# A minibinder against a Campylobacter concisus periplasmic protein

The target is a periplasmic protein from Campylobacter concisus, or possibly one domain of it, and the binder is a helical protein of 92 residues. All structures and binding effects described here are computed, and none has been measured.

Target sequence: MNKIRFLVMLLFIVCSTYAKDINLTGFYKNEPCNISIEITKNTNKAKYFYKIVDNNQTKSQGYISSIKSNGEGEFYIKFKKIDGMYENGSIVIQNYGNSMNEYNHFEDCDSKYLKFDK

Starting design: DDREELRRIVLDYLEALREFRILKVLRRARQGDRDGERDLEDVAYAYRFARFELADRIEESDESLEELREFALRRVIPSDDVDEFREYAAEL

Here is the predicted structure of the unmutated complex.
Amino acid sequence: MNKIRFLVMLLFIVCSTYAKDINLTGFYKNEPCNISIEITKNTNKAKYFYKIVDNNQTKSQGYISSIKSNGEGEFYIKFKKIDGMYENGSIVIQNYGNSMNEYNHFEDCDSKYLKFDK
Amino acid sequence: DDREELRRIVLDYLEALREFRILKVLRRARQGDRDGERDLEDVAYAYRFARFELADRIEESDESLEELREFALRRVIPSDDVDEFREYAAEL
Repeated sequence: MNKIRFLVMLLFIVCSTYAKDINLTGFYKNEPCNISIEITKNTNKAKYFYKIVDNNQTKSQGYISSIKSNGEGEFYIKFKKIDGMYENGSIVIQNYGNSMNEYNHFEDCDSKYLKFDK
Repeated sequence: DDREELRRIVLDYLEALREFRILKVLRRARQGDRDGERDLEDVAYAYRFARFELADRIEESDESLEELREFALRRVIPSDDVDEFREYAAEL
């Protein structure tokens, strides 16, 4: 009596879901203005801690309060009052505002948008 | 519904702002007034930041269409060009 055993012949189509998690950890530098952003992950709080240093002085530090994705690999990041954008392993910060919302985060730096590379 | 329609209208307006800003940059670069490549990069960043900021405002606040348009205008268009944009937009 022959039994036809249909073993597992199904090609399991593993839906490779691209991981939506981003790893922001690292050291990012804007060389022209001598500004850096160091991001570390606190394992106890599952949150990112950032430290922005301007000419060897801590400018801002704390936990990243908001990370929003546009679904296309860009992330809007809030470093307290400083807004940034993460793309392709770099961070971009808007340095100064406009006539309706005047600010200047890094007064010795001329550029409106500052790119920080690993 | 009303929030989704508001979002669509505001984002279409933001696109019009971006297009106008690009045209101004290209015209000034042709005249030799400004660095066209740097200015186009600034427009791109201004648009991308504004898109995130507007999405937040629409979701989190009761701002009117006019208030959202004013925010977008001031976010993307340099103060010197605002009057010219308003004339451009009057045809839209």

The binder lays helix 2 across the target's strands. Its Y45, F49 and F52 cover a surface that includes target Y76, M85, V92 and Y113. Around these rings, binder R48 pairs with target E74 and E87, D56 and E60 pair with target K68, and E53 lies near target D83. From helix 3, R74 meets the target's N98 to M100 loop and R75 hydrogen-bonds to target Q94.

## 1. R75I

R75I, in helix 3, leaves predicted affinity about where it was. The arginine's hydrogen bond to target Q94 gives way to isoleucine packing against target N98 and M100, and binder F49 picks up Q94. The exchange appears to be an even one, and the starting design remains the running best.

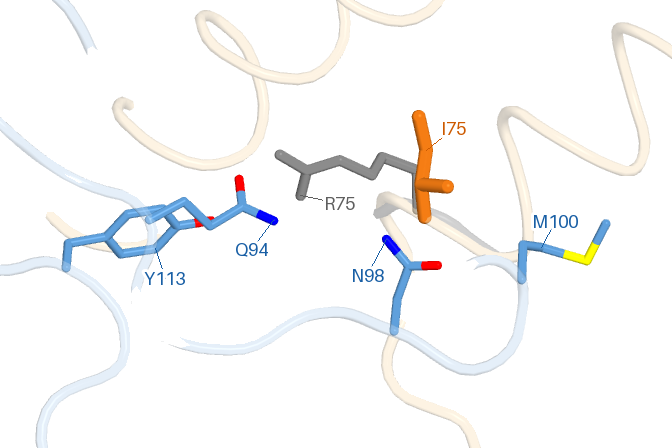
R75I near target Q94, N98, M100 and Y113, with the old side chain gray, the new one orange and target residues blue. Here and below, any dashes link polar atoms that lie close in one sampled model; only those that persist from model to model count as bonds in the text.

## 2. E53H

With E53H in helix 2, the variant scores level with the start. Histidine removes the negative charge beside target D83, hydrogen-bonds to that aspartate and rests against target Y76. This looks like better chemistry, and the contacts do not explain why no gain follows. The mutation is not kept.

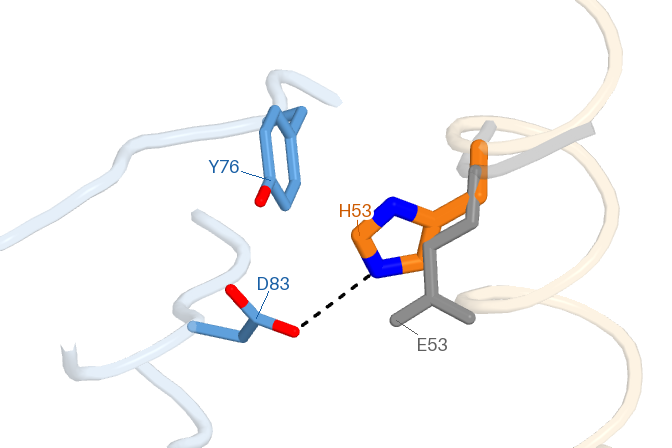
E53H beside target Y76 and D83.

## 3. E70D

Shortening the binder's E70 to aspartate is expected to make little difference. Neither side chain holds a steady contact with the target from this spot in helix 3. Elsewhere, binder F49 trades target Y76 for I93 and binder V82 meets target M100, with no net benefit. E70 stays.

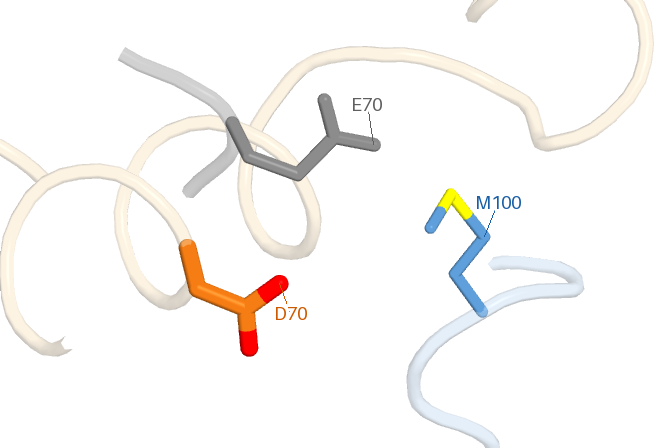
E70D, with target M100 shown.

## 4. E53Q

E53Q is predicted to strengthen binding greatly. Glutamine has the reach of glutamate without its charge, and its amide hydrogen-bonds to both target D83 and Q94. A likely repulsion thus becomes a link between two target strands.

The surroundings adjust too: binder F49 gains target Q94, F52 gains K68, and D42 leaves Y113 to pair with K112, while binder E60 loses its salt bridge. Since histidine also relieved the charge conflict, the gain probably depends on how the amide fits. This variant becomes the running best.

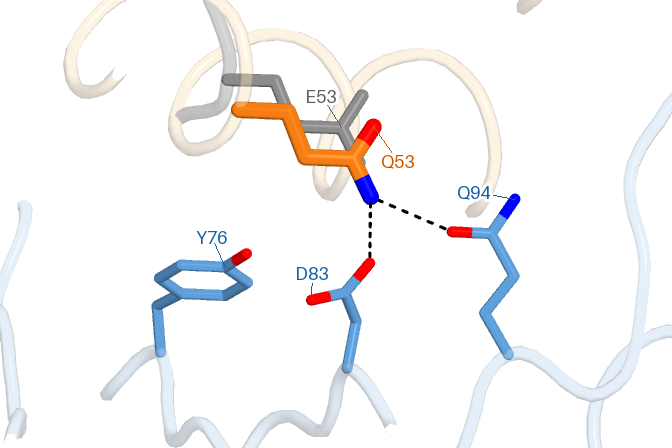
E53Q among target Y76, D83 and Q94.

## 5. R74H

Predicted affinity falls with R74H. In the running best, this helix 3 arginine only grazes target N98, whereas histidine makes a backbone hydrogen bond to N98, bonds to S99 and packs against M100. However, neighboring binder R75 loses its links to target N98 and E102, and binder D42 loses K112. Those losses may outweigh the local gains, and R74 is retained.

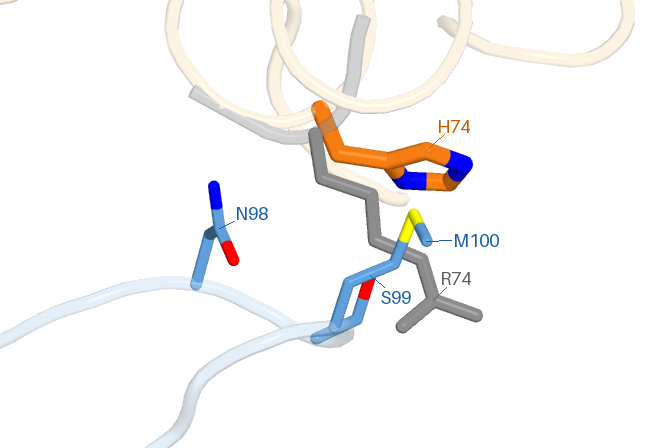
R74H at the target loop of N98, S99 and M100.

## 6. Q53N

The Q53N variant scores below the running best. Asparagine offers the same amide on a chain one carbon shorter, and it bonds to target Y76 in place of D83 and Q94. The salt bridge from binder D42 to target K112 also goes. Length seems to matter as much as the functional group, so glutamine stays.

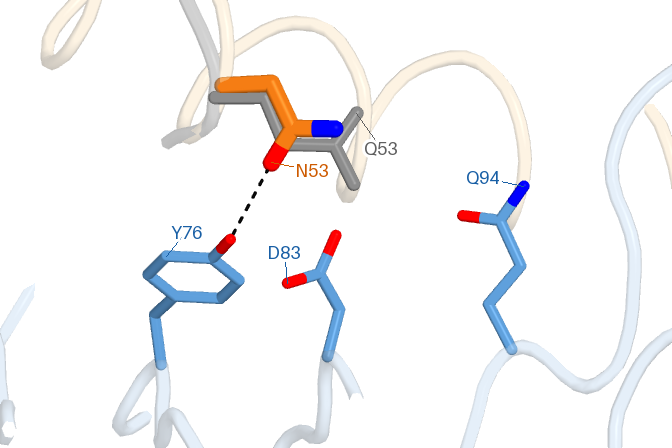
Q53N with target Y76, D83 and Q94.

## 7. F52L

F52L is expected to reduce affinity sharply. From helix 2, the phenylalanine spans target K68, S69, N70, Y76 and M85. Leucine keeps N70, Y76 and M85 but lets go of K68 and S69, and binder F49 loses Y76 amid other small shifts. A broad, flat ring probably covers this patch in a way that a branched chain cannot. F52 is retained.

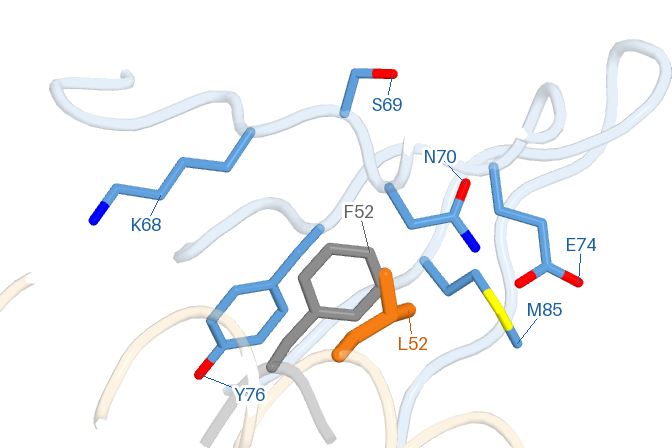
F52L against target K68, S69, N70, E74, Y76 and M85.

## 8. Q53K

Putting lysine at binder position 53, Q53K, is predicted to weaken binding. It forms the salt bridge one would hope for with target D83, but gives up the hydrogen bond to Q94. Binder F52 also shifts from target K68 toward E74 and F75, and the peripheral salt bridges reshuffle. An opposite charge seems to be worth less here than an amide that reaches both partners, and the mutation is dropped.

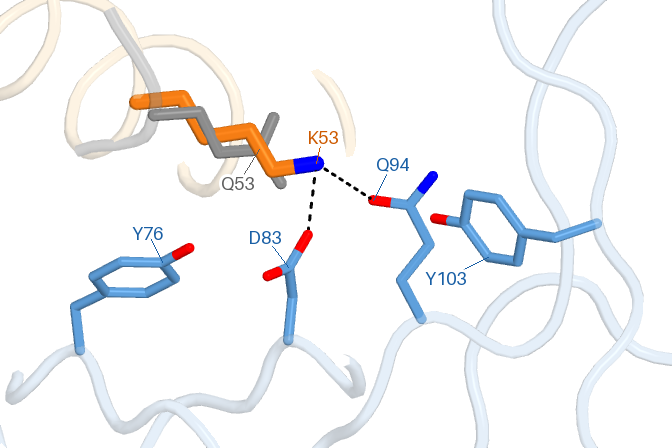
Q53K near target Y76, D83, Q94 and Y103.

## 9. F52I

With F52I, predicted affinity drops steeply. Of the patch that phenylalanine covered, isoleucine touches only target Y76, and binder F49 again loses its own contact with that tyrosine. Taken with leucine, this suggests that hydrophobicity alone is insufficient and that the ring also helps seat its neighbor. The running best is unchanged.

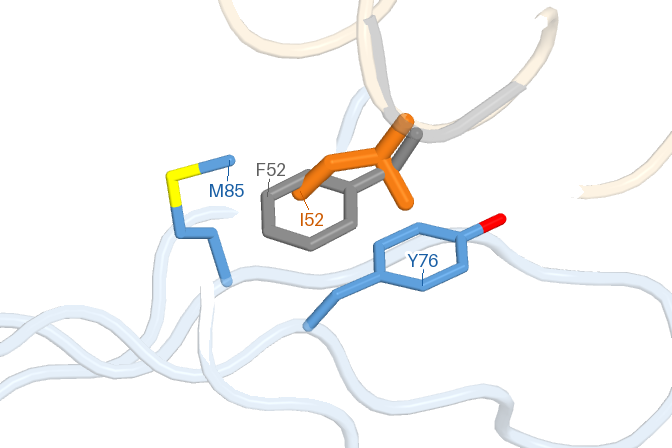
F52I near target Y76 and M85, with the old binder laid onto the new pose.

## 10. R75Q

R75Q is expected to enhance affinity. In the running best, the arginine has a backbone hydrogen bond to target N98 and a salt bridge with E102. Glutamine gives up the salt bridge and hydrogen-bonds to target Q94, N98 and Y113, plausibly tying the loop to the strands.

Binder E70 and R74 now lean on that loop, and F49 gains target I93. The variant comes out ahead despite losing the contacts from binder D42 to K112, A46 to Y113 and F52 to S69. It becomes the running best, carrying both Q53 and Q75.

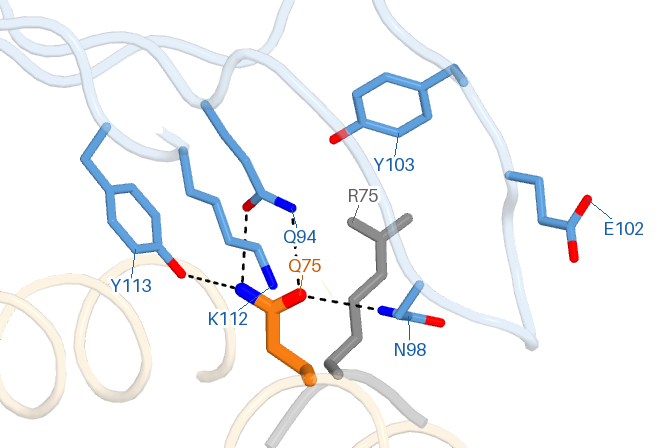
R75Q among target Q94, N98, E102, Y103, K112 and Y113.

## 11. F71Y

Adding a hydroxyl through F71Y is expected to hurt binding. This helix 3 phenylalanine only brushes target N98, M100 and N101, and tyrosine brushes N98 and M100 without finding a hydrogen bond there. Such faint contacts do not really account for the decline. F71 stays.

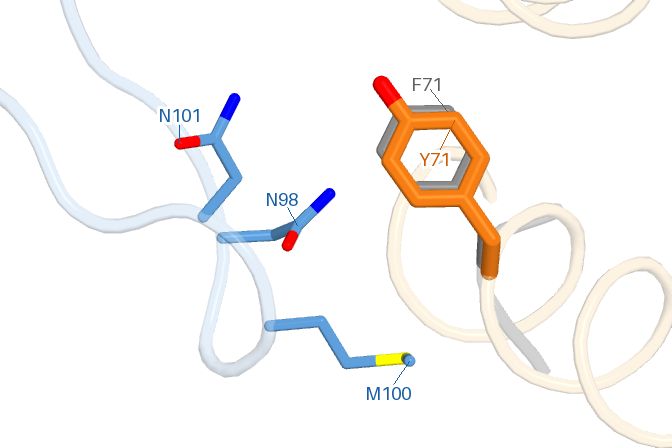
F71Y beside target N98, M100 and N101.

## 12. Y45R

Y45R scores about the same as the running best. Arginine preserves the tyrosine's packing on target V92 and Y113, presumably through its long aliphatic stem, and adds a salt bridge with E87. Binder R48 already pairs with that glutamate and now loses target M85, which may offset the addition. The mutation is not adopted.

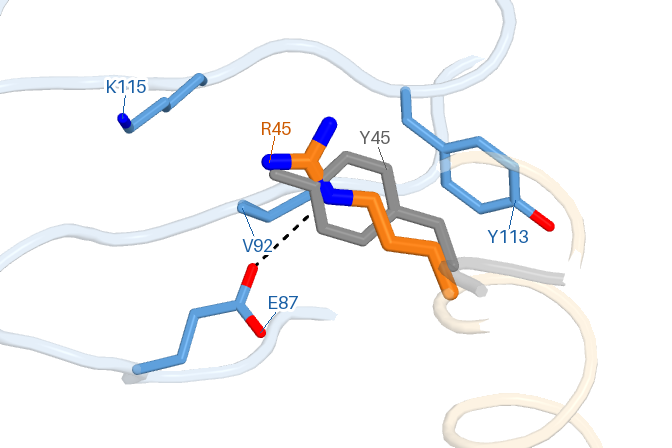
Y45R with target E87, V92, Y113 and K115.

## 13. R48M

Predicted affinity holds steady with R48M. The helix 2 arginine forms salt bridges with target E74 and E87 and lies against M85, while methionine makes only glancing contact with E74 and M85. These ion pairs apparently contribute little overall, perhaps because water competes well for the charges. With nothing gained, R48 remains.

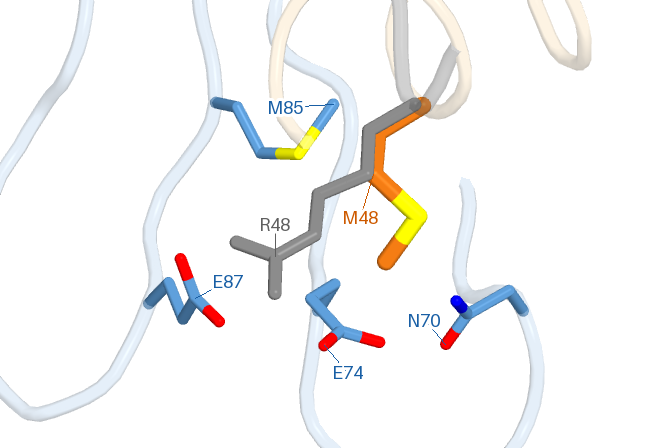
R48M near target N70, E74, M85 and E87.

## 14. Y45F

Removing a hydroxyl with Y45F has no appreciable effect on predicted binding. Phenylalanine sits on target V92 and Y113 just as tyrosine does, though binder F52 loses target N70. All the residues tried at position 45 preserve this packing, which seems to matter more than the group at the tip. Y45 is kept.

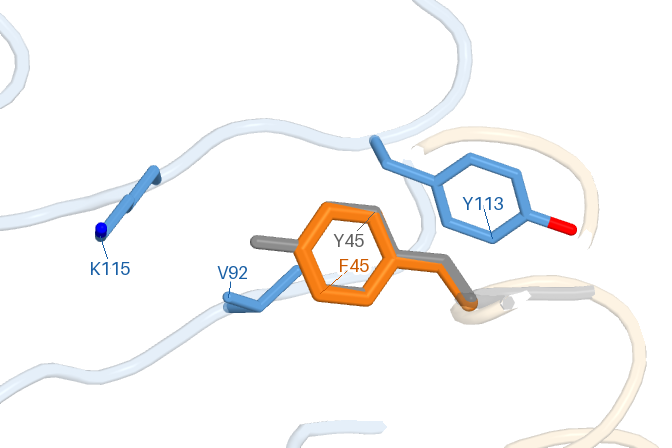
Y45F against target V92, Y113 and K115.

## 15. D56V

The D56V variant is expected to bind about as well as the running best. Aspartate, on helix 2, pairs with target K68 and K78, whereas valine scarcely reaches K68 and Y76. As at position 48, the salt bridges look dispensable, possibly because flexible lysines are readily solvated. The running best keeps D56.

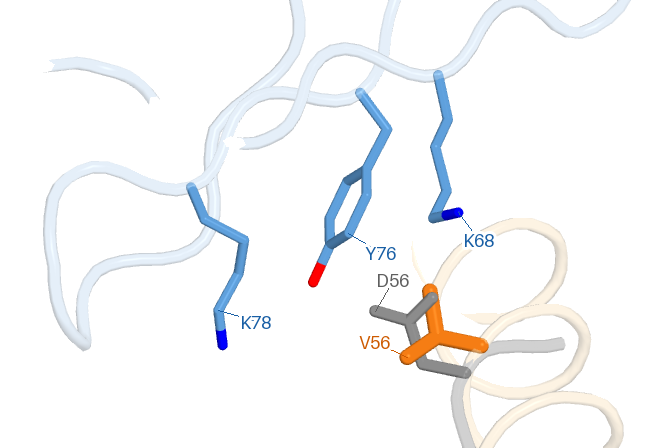
D56V near target K68, Y76 and K78.

## 16. Q75N

Q75N is predicted to weaken binding. Asparagine still hydrogen-bonds to target N98 and packs against it, but the bonds to Q94 and Y113 disappear. As at position 53, the shorter amide probably cannot span the partners that glutamine joins. Q75 is retained.

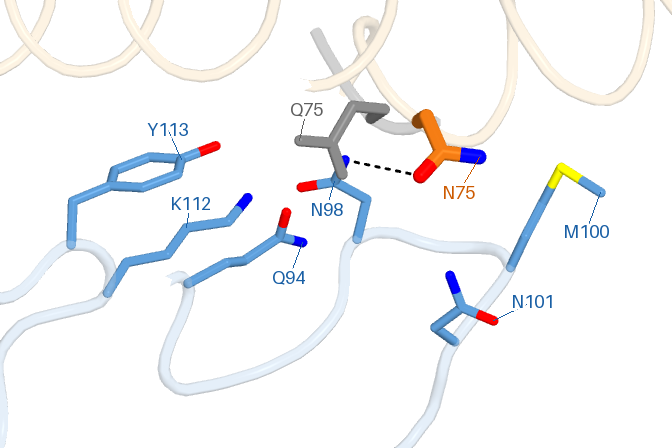
Q75N among target Q94, N98, M100, N101, K112 and Y113.

## The final design

The best design overall is the variant from trial 10, which carries E53Q and R75Q and scores far above the start. Its interface is predicted with confidence.

Final design: DDREELRRIVLDYLEALREFRILKVLRRARQGDRDGERDLEDVAYAYRFARFQLADRIEESDESLEELREFALRQVIPSDDVDEFREYAAEL

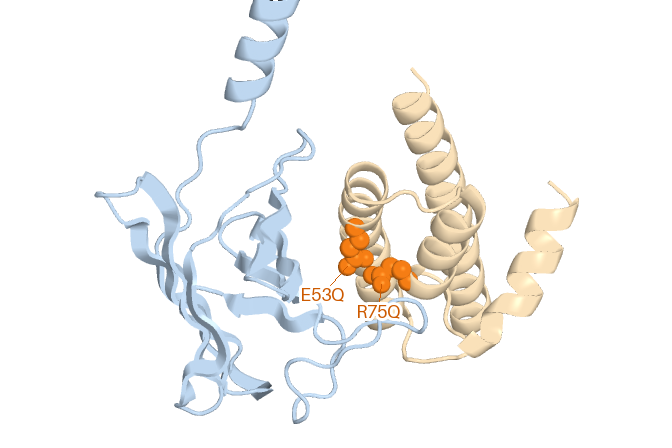
The final complex, with the target pale blue, the binder pale orange and the side chains changed by E53Q and R75Q as orange spheres.

## What this target wants

The predictions favor an aromatic center on binder helix 2. Position 52 does best with phenylalanine over target Y76 and M85, reaching toward K68 and N70. F49 packs broadly across the strands, although no variant tests it. Position 45 covers target V92 and Y113 and accepts tyrosine, phenylalanine or arginine.

Beside this center, the predictions favor glutamines that converge on target Q94. Q53 links it to D83 and brings the larger gain, while Q75 links it to N98 and Y113. The salt bridges from binder R48 and D56 can each be given up at little predicted cost.

The changes to avoid are leucine or isoleucine at 52, asparagine in place of either glutamine, a charge of either sign at 53, tyrosine at 71 and histidine at 74. Against this surface, side-chain reach and shape appear to count for more than additional ion pairs.